# Sequence changes in a minibinder against an Alteromonadales protein

The target was a carboxymuconolactone decarboxylase-like domain-containing protein from Alteromonadales.

Target sequence: MTNFDYHTPETASDVAASILSNIQDNVGFIPNIFALVAESECALQGLVALNSAFNASSFSAQEQQIILLATSTTNECVYCVAGHTAFSQNLDISNKIIKDMRDQQPTEIESFNVLANTVRQLIQGKGRVSSELIKHFFNAGFSKAQFLELVMGICVKTFTNYVSNSLSVELDDAFKPYTWQRPSDTRQQVA

Starting binder sequence: VKFDNEADENLYRKLRENPDTKLYKKQYQKFLDEHGISEDDPKAVDKLFEHLQATGALQYFFLFQ

The two are predicted to dock like this:
């Protein structure tokens, strides 16, 4: 079994340690995904930079969580679905909406359905989507800039989805109540 | 609060629109306590945002919104 280290400010390179210390100071803990990515200073810097850019996008905080949660369910990342479930509850997104997103089902807020479906279609199509999908995105009131910001959100969350899926990142204690079973595991009759 | 760019304006708007969320509440209360600022201070959110700008902490504060 190949083990990757969960770094701390004491074990990481100077630049990565500074980033981890800033996360600790502003978040209150270092999520395992960042601790593990810190093996590469460049990967950690890039992740934080791209994540910061998406957080500063023109979407609301709630819309951003819908995009990130939809990305994580589509890529079947257990860690990231759990994390974004926790963050969605902390933004007072209703439990009904969160359940609908985790189950990849329609919810009562139509603009959230448009965001989630746009995300799913982009991922499943490997970036190829119909002009009809793009028209529906604009008809829901989203802008051209927001389409590009949504693509950025897919990319930053896919980064962490891939790291967690490939390396089996452990759930932080804060995320453990929100564990999620991959639909593909359910369909395969996992013993 | 003055904004040099759209990104900072967007982050400020999110903070203004979500000041009581559990996501920020611990860090927000810590800031208020450390600086002796009342929760009822109508400029409390502005003071937090200006602090985050001045310290370069914006990218980390919003990391898990």
């Amino acid at each position: 079994m190949t083990n990757f280290d969960y770094h701390t400010p004491e074990t990481a390179s100077d630049v990565a340690a500074s980033i981890l210390s800033n996360i600790q100071d502003n978040v209150g803990f270092i999520p395992n995904i960042f601790a593990l990515v810190a093996e590469s200073e460049c990967a950690l810097q890039g992740l934080v930079a791209l994540n910061s850019a998406f957080n500063a996008s023109s979407f609301s905080a709630q819309e951003q969580q819908i995009i990130l949660l939809a990305t994580s369910t589509t890529n079947e990342c257990v860690y990231c679905v759990a994390g974004h479930t926790a963050f969605s509850q902390n933004l007072d997104i209703s439990n009904k909406i969160i359940k609908d997103m985790r189950d990849q089902q329609p919810t009562e807020i139509e603009s959230f359905n448009v965001l989630a479906n746009t995300v799913r279609q982009l991922i499943q199509g490997k970036g190829r989507v119909s002009s009809e999908l793009i028209k529906h995105f604009f008809n829901a009131g989203f802008s051209k800039a927001q389409f590009l910001e949504l693509v950025m959100g897919i990319c930053v969350k896919t980064f962490t989805n891939y790291v967690s899926n490939s390396l089996s990142v452990e759930l932080d204690d804060a995320f453990k109540p929100y564990t999620w079973q991959r639909p593909s595991d359910t369909r395969q009759q996992v013993a | 609060v003055k904004f040099d760019n759209e990104a900072d304006e967007n982050l400020y708007r999110k903070l203004r629109e979500n000041p009581d969320t559990k996501l920020y509440k611990k860090q927000y209360q810590k800031f208020l306590d450390e600086h002796g600022i009342s929760e009822d201070d109508p400029k409390a959110v502005d003071k937090l945002f200006e602090h985050l700008q001045a310290t370069g902490a914006l990218q980390y504060f919003f990391l898990f919104q």

All structures and binding outcomes were computed predictions, with no experimental measurements behind them.

## 1. Lys14Glu

Lys14Glu probably impaired binding severely, and the starting design remained the baseline. In the binder's first helix, Lys14 had hydrogen-bonded to target Gln64 and the backbone of target Asn55. The mutant could not be placed reliably on the target, plausibly because glutamate is shorter, oppositely charged and unable to donate those bonds.

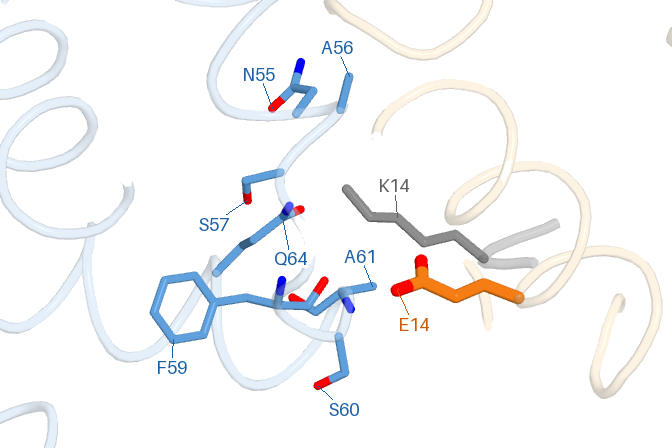
Lys14Glu overlaid on the earlier pose near target Asn55, Ala61 and Gln64, with the old side chain gray, the new one orange and target residues blue. In every panel, a dashed line is a polar contact in that particular model; the discussion ignores those that don't recur across predictions.

## 2. Leu11Gln

Our model suggested that Leu11Gln hindered recognition of the target, so it was dropped. Both side chains rested against target Ala56 from the first helix, and binder Lys14 gained a contact with target Ser60. A polar amide may be a poorer partner than leucine for alanine's methyl group.

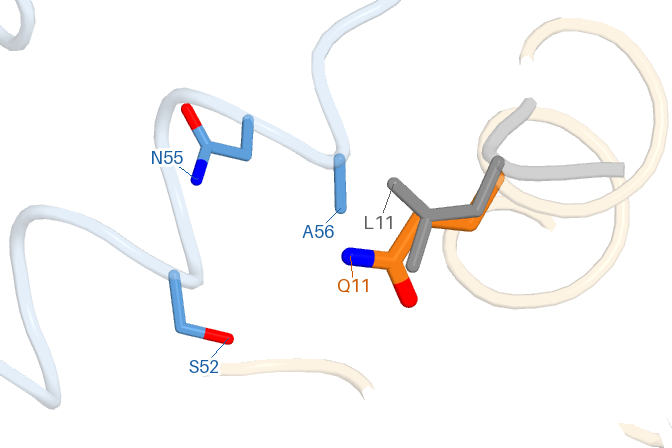
Leu11Gln beside target Ser52, Asn55 and Ala56.

## 3. Asn18Ser

There was reason to expect that Asn18Ser left binding about the same, and the baseline stood. Asn18, in the first helix, had hydrogen-bonded to target Gln62, whereas the shorter serine made no lasting contact. That bond therefore appeared dispensable.

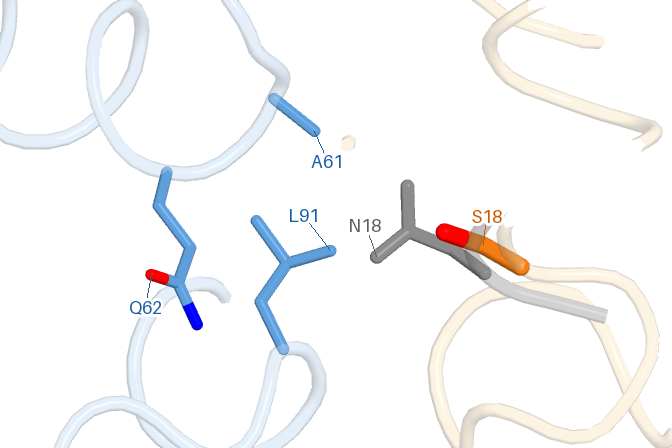
Asn18Ser beside target Ala61, Gln62 and Leu91.

## 4. Lys22Asn

With Lys22Asn, predicted binding was level with the baseline, which was retained. Either residue in this binder loop lay against target Asn90 and formed a backbone-to-backbone hydrogen bond with it. Such a bond needs no particular side chain, which may explain the tolerance.

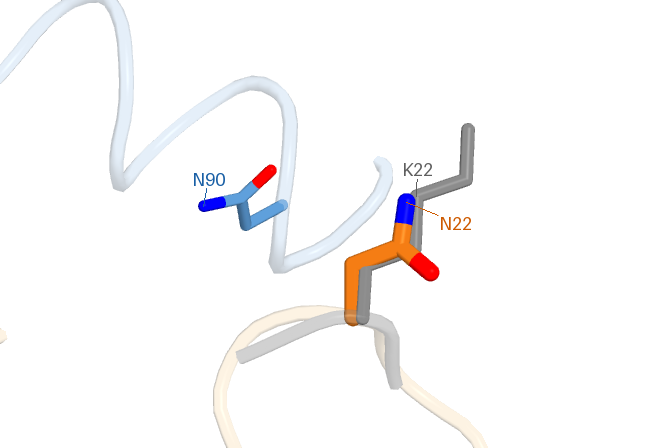
Lys22Asn beside target Asn90.

## 5. Gln59Glu

Gln59Glu probably made little difference to binding and was not kept. Gln59, in the binder's fourth helix, had only grazed target Val48 and Ser52. The similarly sized glutamate settled against Val48, with no evident benefit or penalty from its charge.

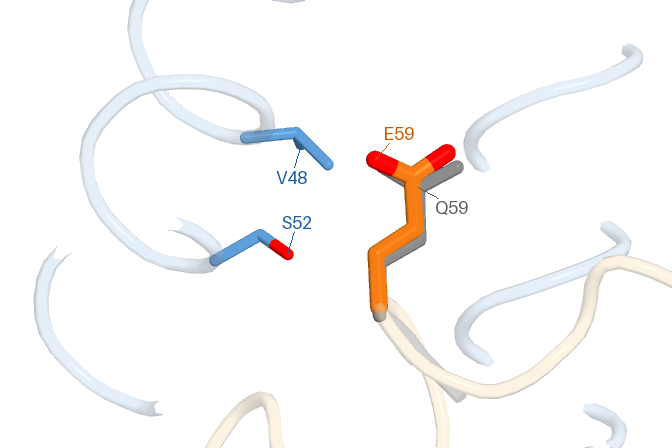
Gln59Glu beside target Val48 and Ser52.

## 6. Ala7Pro/Ala57Leu

Our model suggested that Ala7Pro/Ala57Leu weakened recognition, and the pair was discarded. Binder position 7 skimmed target Ala56 before and after, while Leu57 brushed target Asn22 as well as the Asn26 that alanine had reached. Binder Asn10 lost contact with target Ser57, and binder Lys22 lost its bond to target Asn90. Proline may have disturbed the first helix, but neither change was tested alone.

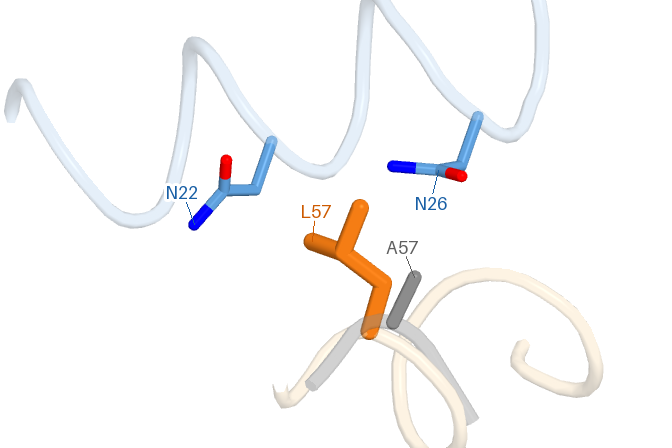
Ala57Leu beside target Asn22 and Asn26.

## 7. Gln59Gly/Phe61Tyr

There was reason to expect that Gln59Gly/Phe61Tyr made binding much weaker, so neither change was kept. Both original residues lay in the fourth helix at the edge of the interface, Gln59 near target Val48 and Ser52, and Phe61 near target Asn26. The mutant had no dependable pose. Those faint contacts did not explain so large a loss, although glycine might have loosened the helix.

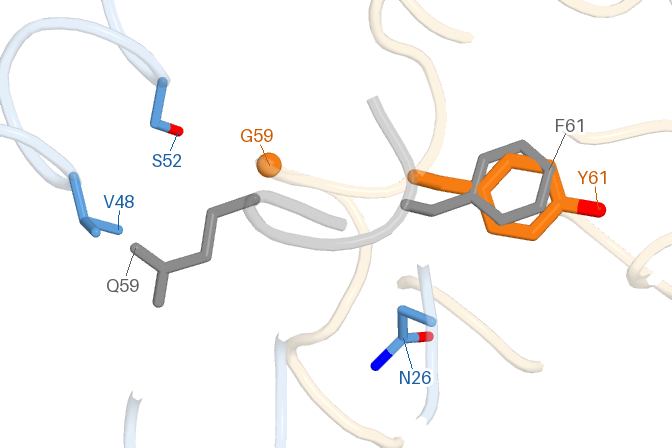
Gln59Gly/Phe61Tyr overlaid on the earlier pose near target Asn26, Val48 and Ser52.

## 8. Leu23Asn/Gln59Met

Leu23Asn/Gln59Met lowered predicted binding relative to the baseline and was set aside. Binder Leu23 had nestled against target Asn90 and Leu91; asparagine touched only Asn90, and binder residues 22 and 23 both lost their backbone bonds to it. Met59 made firmer contact with target Val48 and Ser52 than glutamine had. A polar group beside Leu91 may have unsettled the loop, though the changes were not separated.

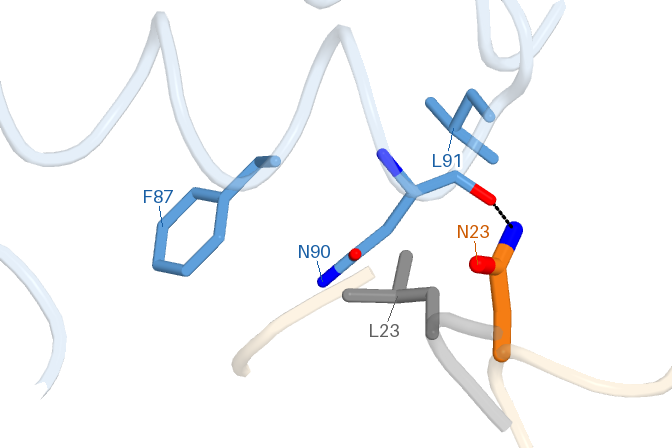
Leu23Asn beside target Phe87, Asn90 and Leu91.

## 9. Asn10Ile

Asn10Ile probably impaired binding and was not adopted. From the first helix, Asn10 had hydrogen-bonded to the backbone of target Ala56 and leaned on target Ser57. Isoleucine merely rested on Ala56, and the binder's loop loosened its hold on target Asn90 and Leu91. Nonpolar contact apparently could not replace the amide's bond.

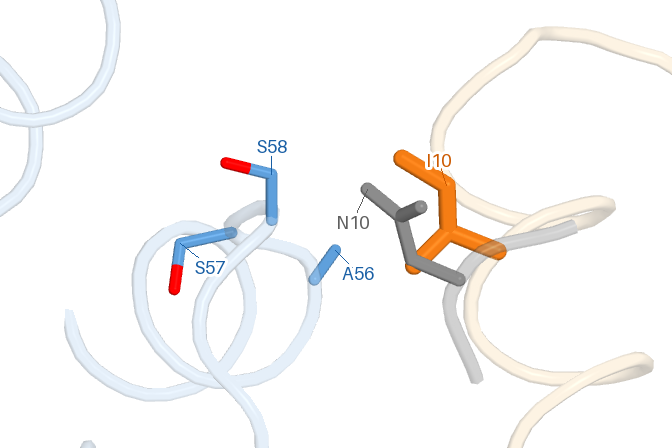
Asn10Ile beside target Ala56, Ser57 and Ser58.

## 10. Asp20Gly

Our model suggested that Asp20Gly enhanced recognition, and this mutant became the baseline. Neither residue at this loop position made lasting contact with the target. Elsewhere, binder Gln59 gained a backbone hydrogen bond to target Ser52, Leu63 traded its bond to target Asn51 for contact with target Val48, and Phe64 left target Pro31 and Phe34. The benefit was presumably indirect, perhaps through greater loop freedom or removal of a charge.

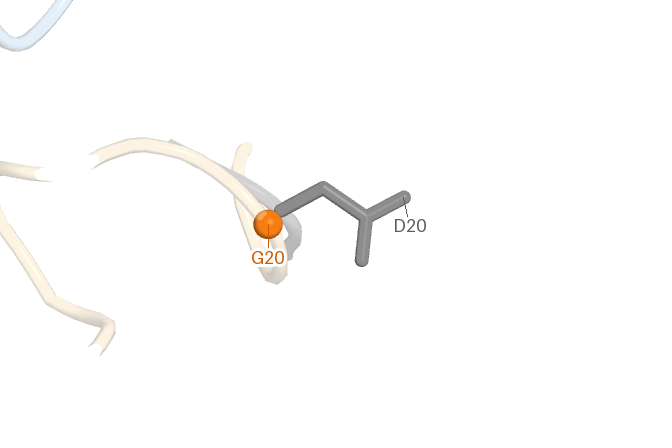
Asp20Gly, with no target residue close enough to be drawn.

## 11. Asn10Lys

There was reason to expect that Asn10Lys made binding far weaker, and it was dropped. Lysine only skimmed target Ala56, Ser57 and Ser58, without asparagine's bond to the Ala56 backbone. Binder Asn18 and Thr21 also lost hold of target Gln62 and Leu91, respectively. Together with the isoleucine mutant, this suggested that the site suited a short, neutral hydrogen-bond donor.

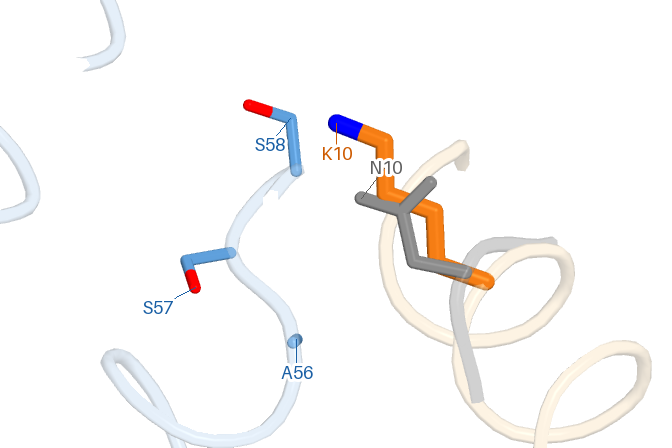
Asn10Lys beside target Ala56, Ser57 and Ser58.

## 12. Phe61Gly/Gln65Arg

With Phe61Gly/Gln65Arg, predicted binding fell far below the baseline, which stood. Binder position 61 remained in faint contact with target Asn26. The binder's terminal Gln65 had hydrogen-bonded to target Asn55 and Gln64, whereas arginine made only a backbone bond to target Gln65. Binder Lys14 also abandoned Asn55 and Gln64 for the backbone of target Ser57 and Phe59. Disruption of this polar network, helix loosening by glycine, or both could have been responsible.

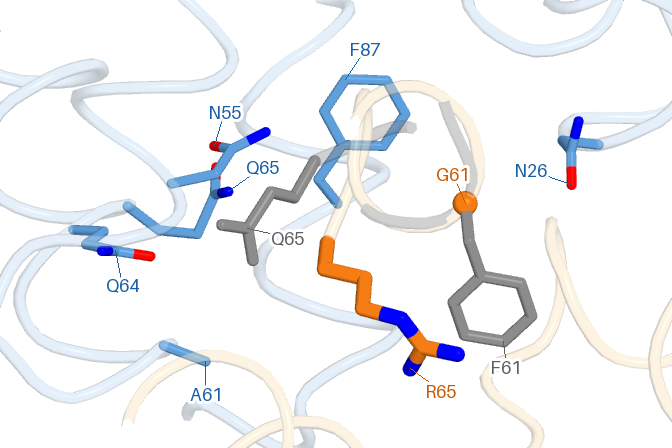
Phe61Gly/Gln65Arg with target Asn26, Asn55, Gln64 and Gln65.

## 13. Phe64Ile

Phe64Ile probably had little effect on binding and was not kept. Near the binder's C-terminus, Phe64 had lain against target Val27, Phe29 and Phe87. Isoleucine retained Val27 and Phe87, suggesting that this hydrophobic patch did not require an aromatic ring.

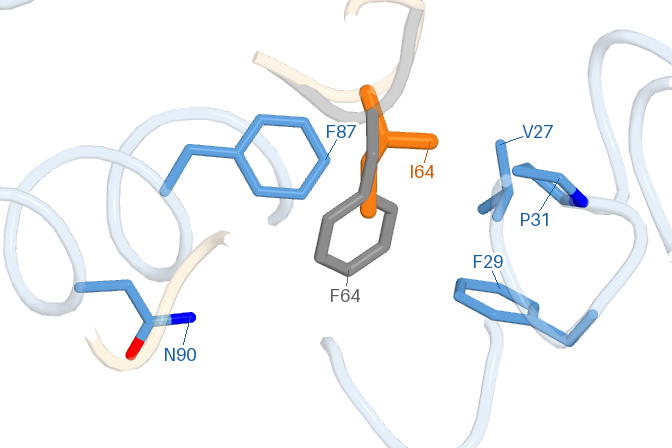
Phe64Ile beside target Val27, Phe29 and Phe87.

## 14. Leu23Ala/Gln59Glu

Our model suggested that Leu23Ala/Gln59Glu left recognition essentially unchanged, so the baseline stayed. Binder Ala23 preserved leucine's contacts with target Asn90 and Leu91 and added a backbone bond to Asn90, while Glu59 lacked glutamine's backbone bond to target Ser52. A small nonpolar residue seemed sufficient at position 23, although the changes could have offset each other.

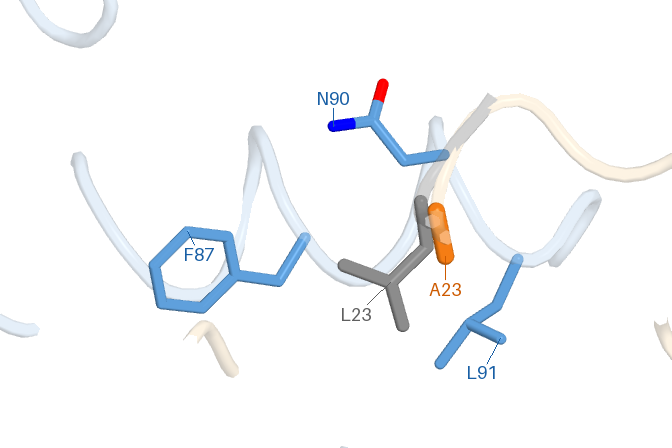
Leu23Ala beside target Phe87, Asn90 and Leu91.

## 15. Lys14Ser/Tyr60His

There was reason to expect that Lys14Ser/Tyr60His weakened binding drastically, and the pair was discarded. Binder Lys14 had engaged target Asn55, Ala61 and Gln64, while Tyr60, in the fourth helix, had covered target Asn22, Ile23 and Asn26. No convincing pose emerged for the mutant. Serine lacks lysine's reach and histidine offers less nonpolar surface than tyrosine, so either change could have contributed.

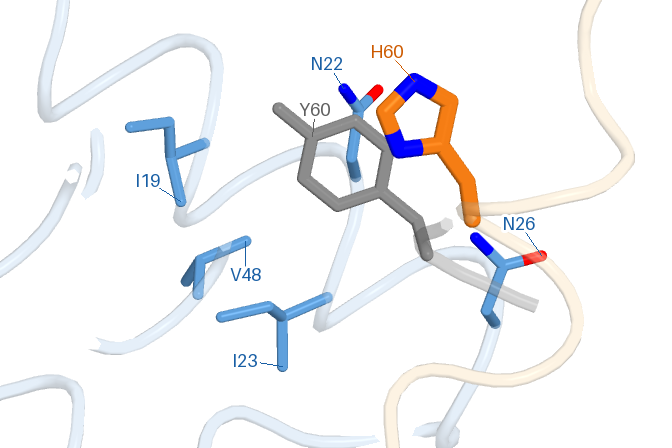
Tyr60His beside target Asn22, Ile23 and Asn26.

## 16. Pro19Val/Phe64Met

Pro19Val/Phe64Met raised predicted binding far above the baseline and replaced it. Neither proline nor valine at binder loop position 19 held a target contact, and Met64 only brushed target Val27 and Phe87, where phenylalanine had sat firmly. Binder Thr21 gained contact with target Asp92. These contacts hardly explained the size of the gain. Removing proline may have let the loop settle better, but neither change was isolated.

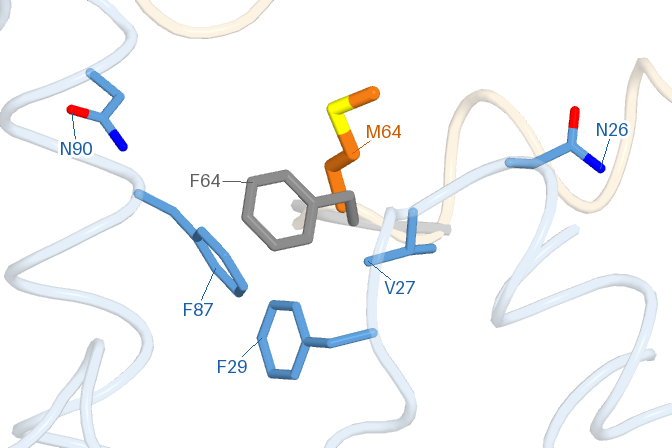
Phe64Met beside target Val27, Phe29 and Phe87.

## 17. Met64Tyr

Met64Tyr probably made no appreciable difference to binding and was not adopted. Tyrosine spread over target Val27, Phe29, Pro31, Phe87 and Phe175, far beyond methionine's light touch. However, binder Lys14 lost its bond to target Asn55, and binder Gln59 its bond to target Ser52, which may have offset the extra packing.

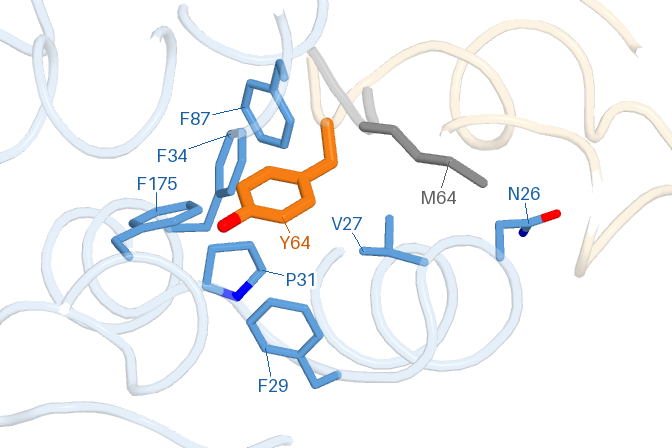
Met64Tyr beside target Val27, Phe29, Pro31, Phe87 and Phe175.

## Final design and preferences of the target

The best design, Pro19Val/Asp20Gly/Phe64Met, had a confidently modelled interface and was predicted to bind far better than the starting binder.

Final sequence: VKFDNEADENLYRKLRENVGTKLYKKQYQKFLDEHGISEDDPKAVDKLFEHLQATGALQYFFLMQ

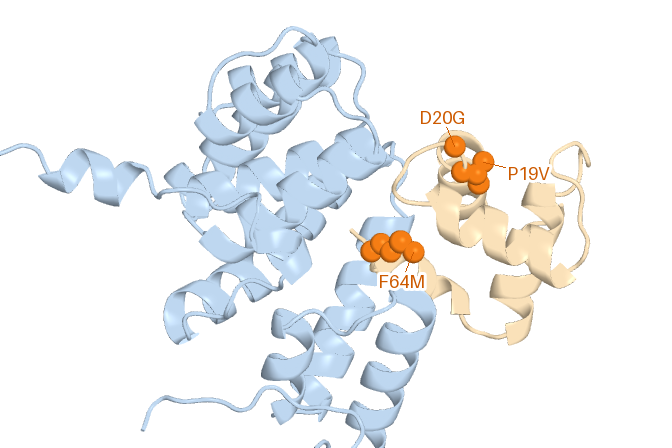
The final complex, with the target pale blue, the binder pale orange and side chains that differ from the start as orange spheres.

The predictions favored a first helix with a short amide at binder position 10 for the target's Ala56 backbone, a nonpolar leucine at 11 against Ala56, and a long, positive hydrogen-bond donor at 14 for Asn55 and Gln64. Binder Gln65 shared those last partners, while Tyr60 and Leu63 covered the target surface around Ile23. These residues seemed worth preserving, although Tyr60 and Gln65 were changed only in pairs and Leu63 never.

In the binder's loop, the predictions favored backbone pairing with target Asn90 and a nonpolar residue at 23 beside target Leu91; in the final model, binder Lys22 also formed a salt bridge with target Asp92. Glycine at 20 was preferred, as was valine at 19 together with methionine at 64, although neither loop residue steadily touched the target. Position 64 accepted varied hydrophobic and aromatic side chains, and more contact there did not mean better predicted binding.

The predictions disfavored isoleucine or lysine at binder position 10, glutamine at 11 and glutamate at 14. On the weaker evidence of paired changes, they also argued against asparagine at 23, proline in the first helix and glycine in the fourth.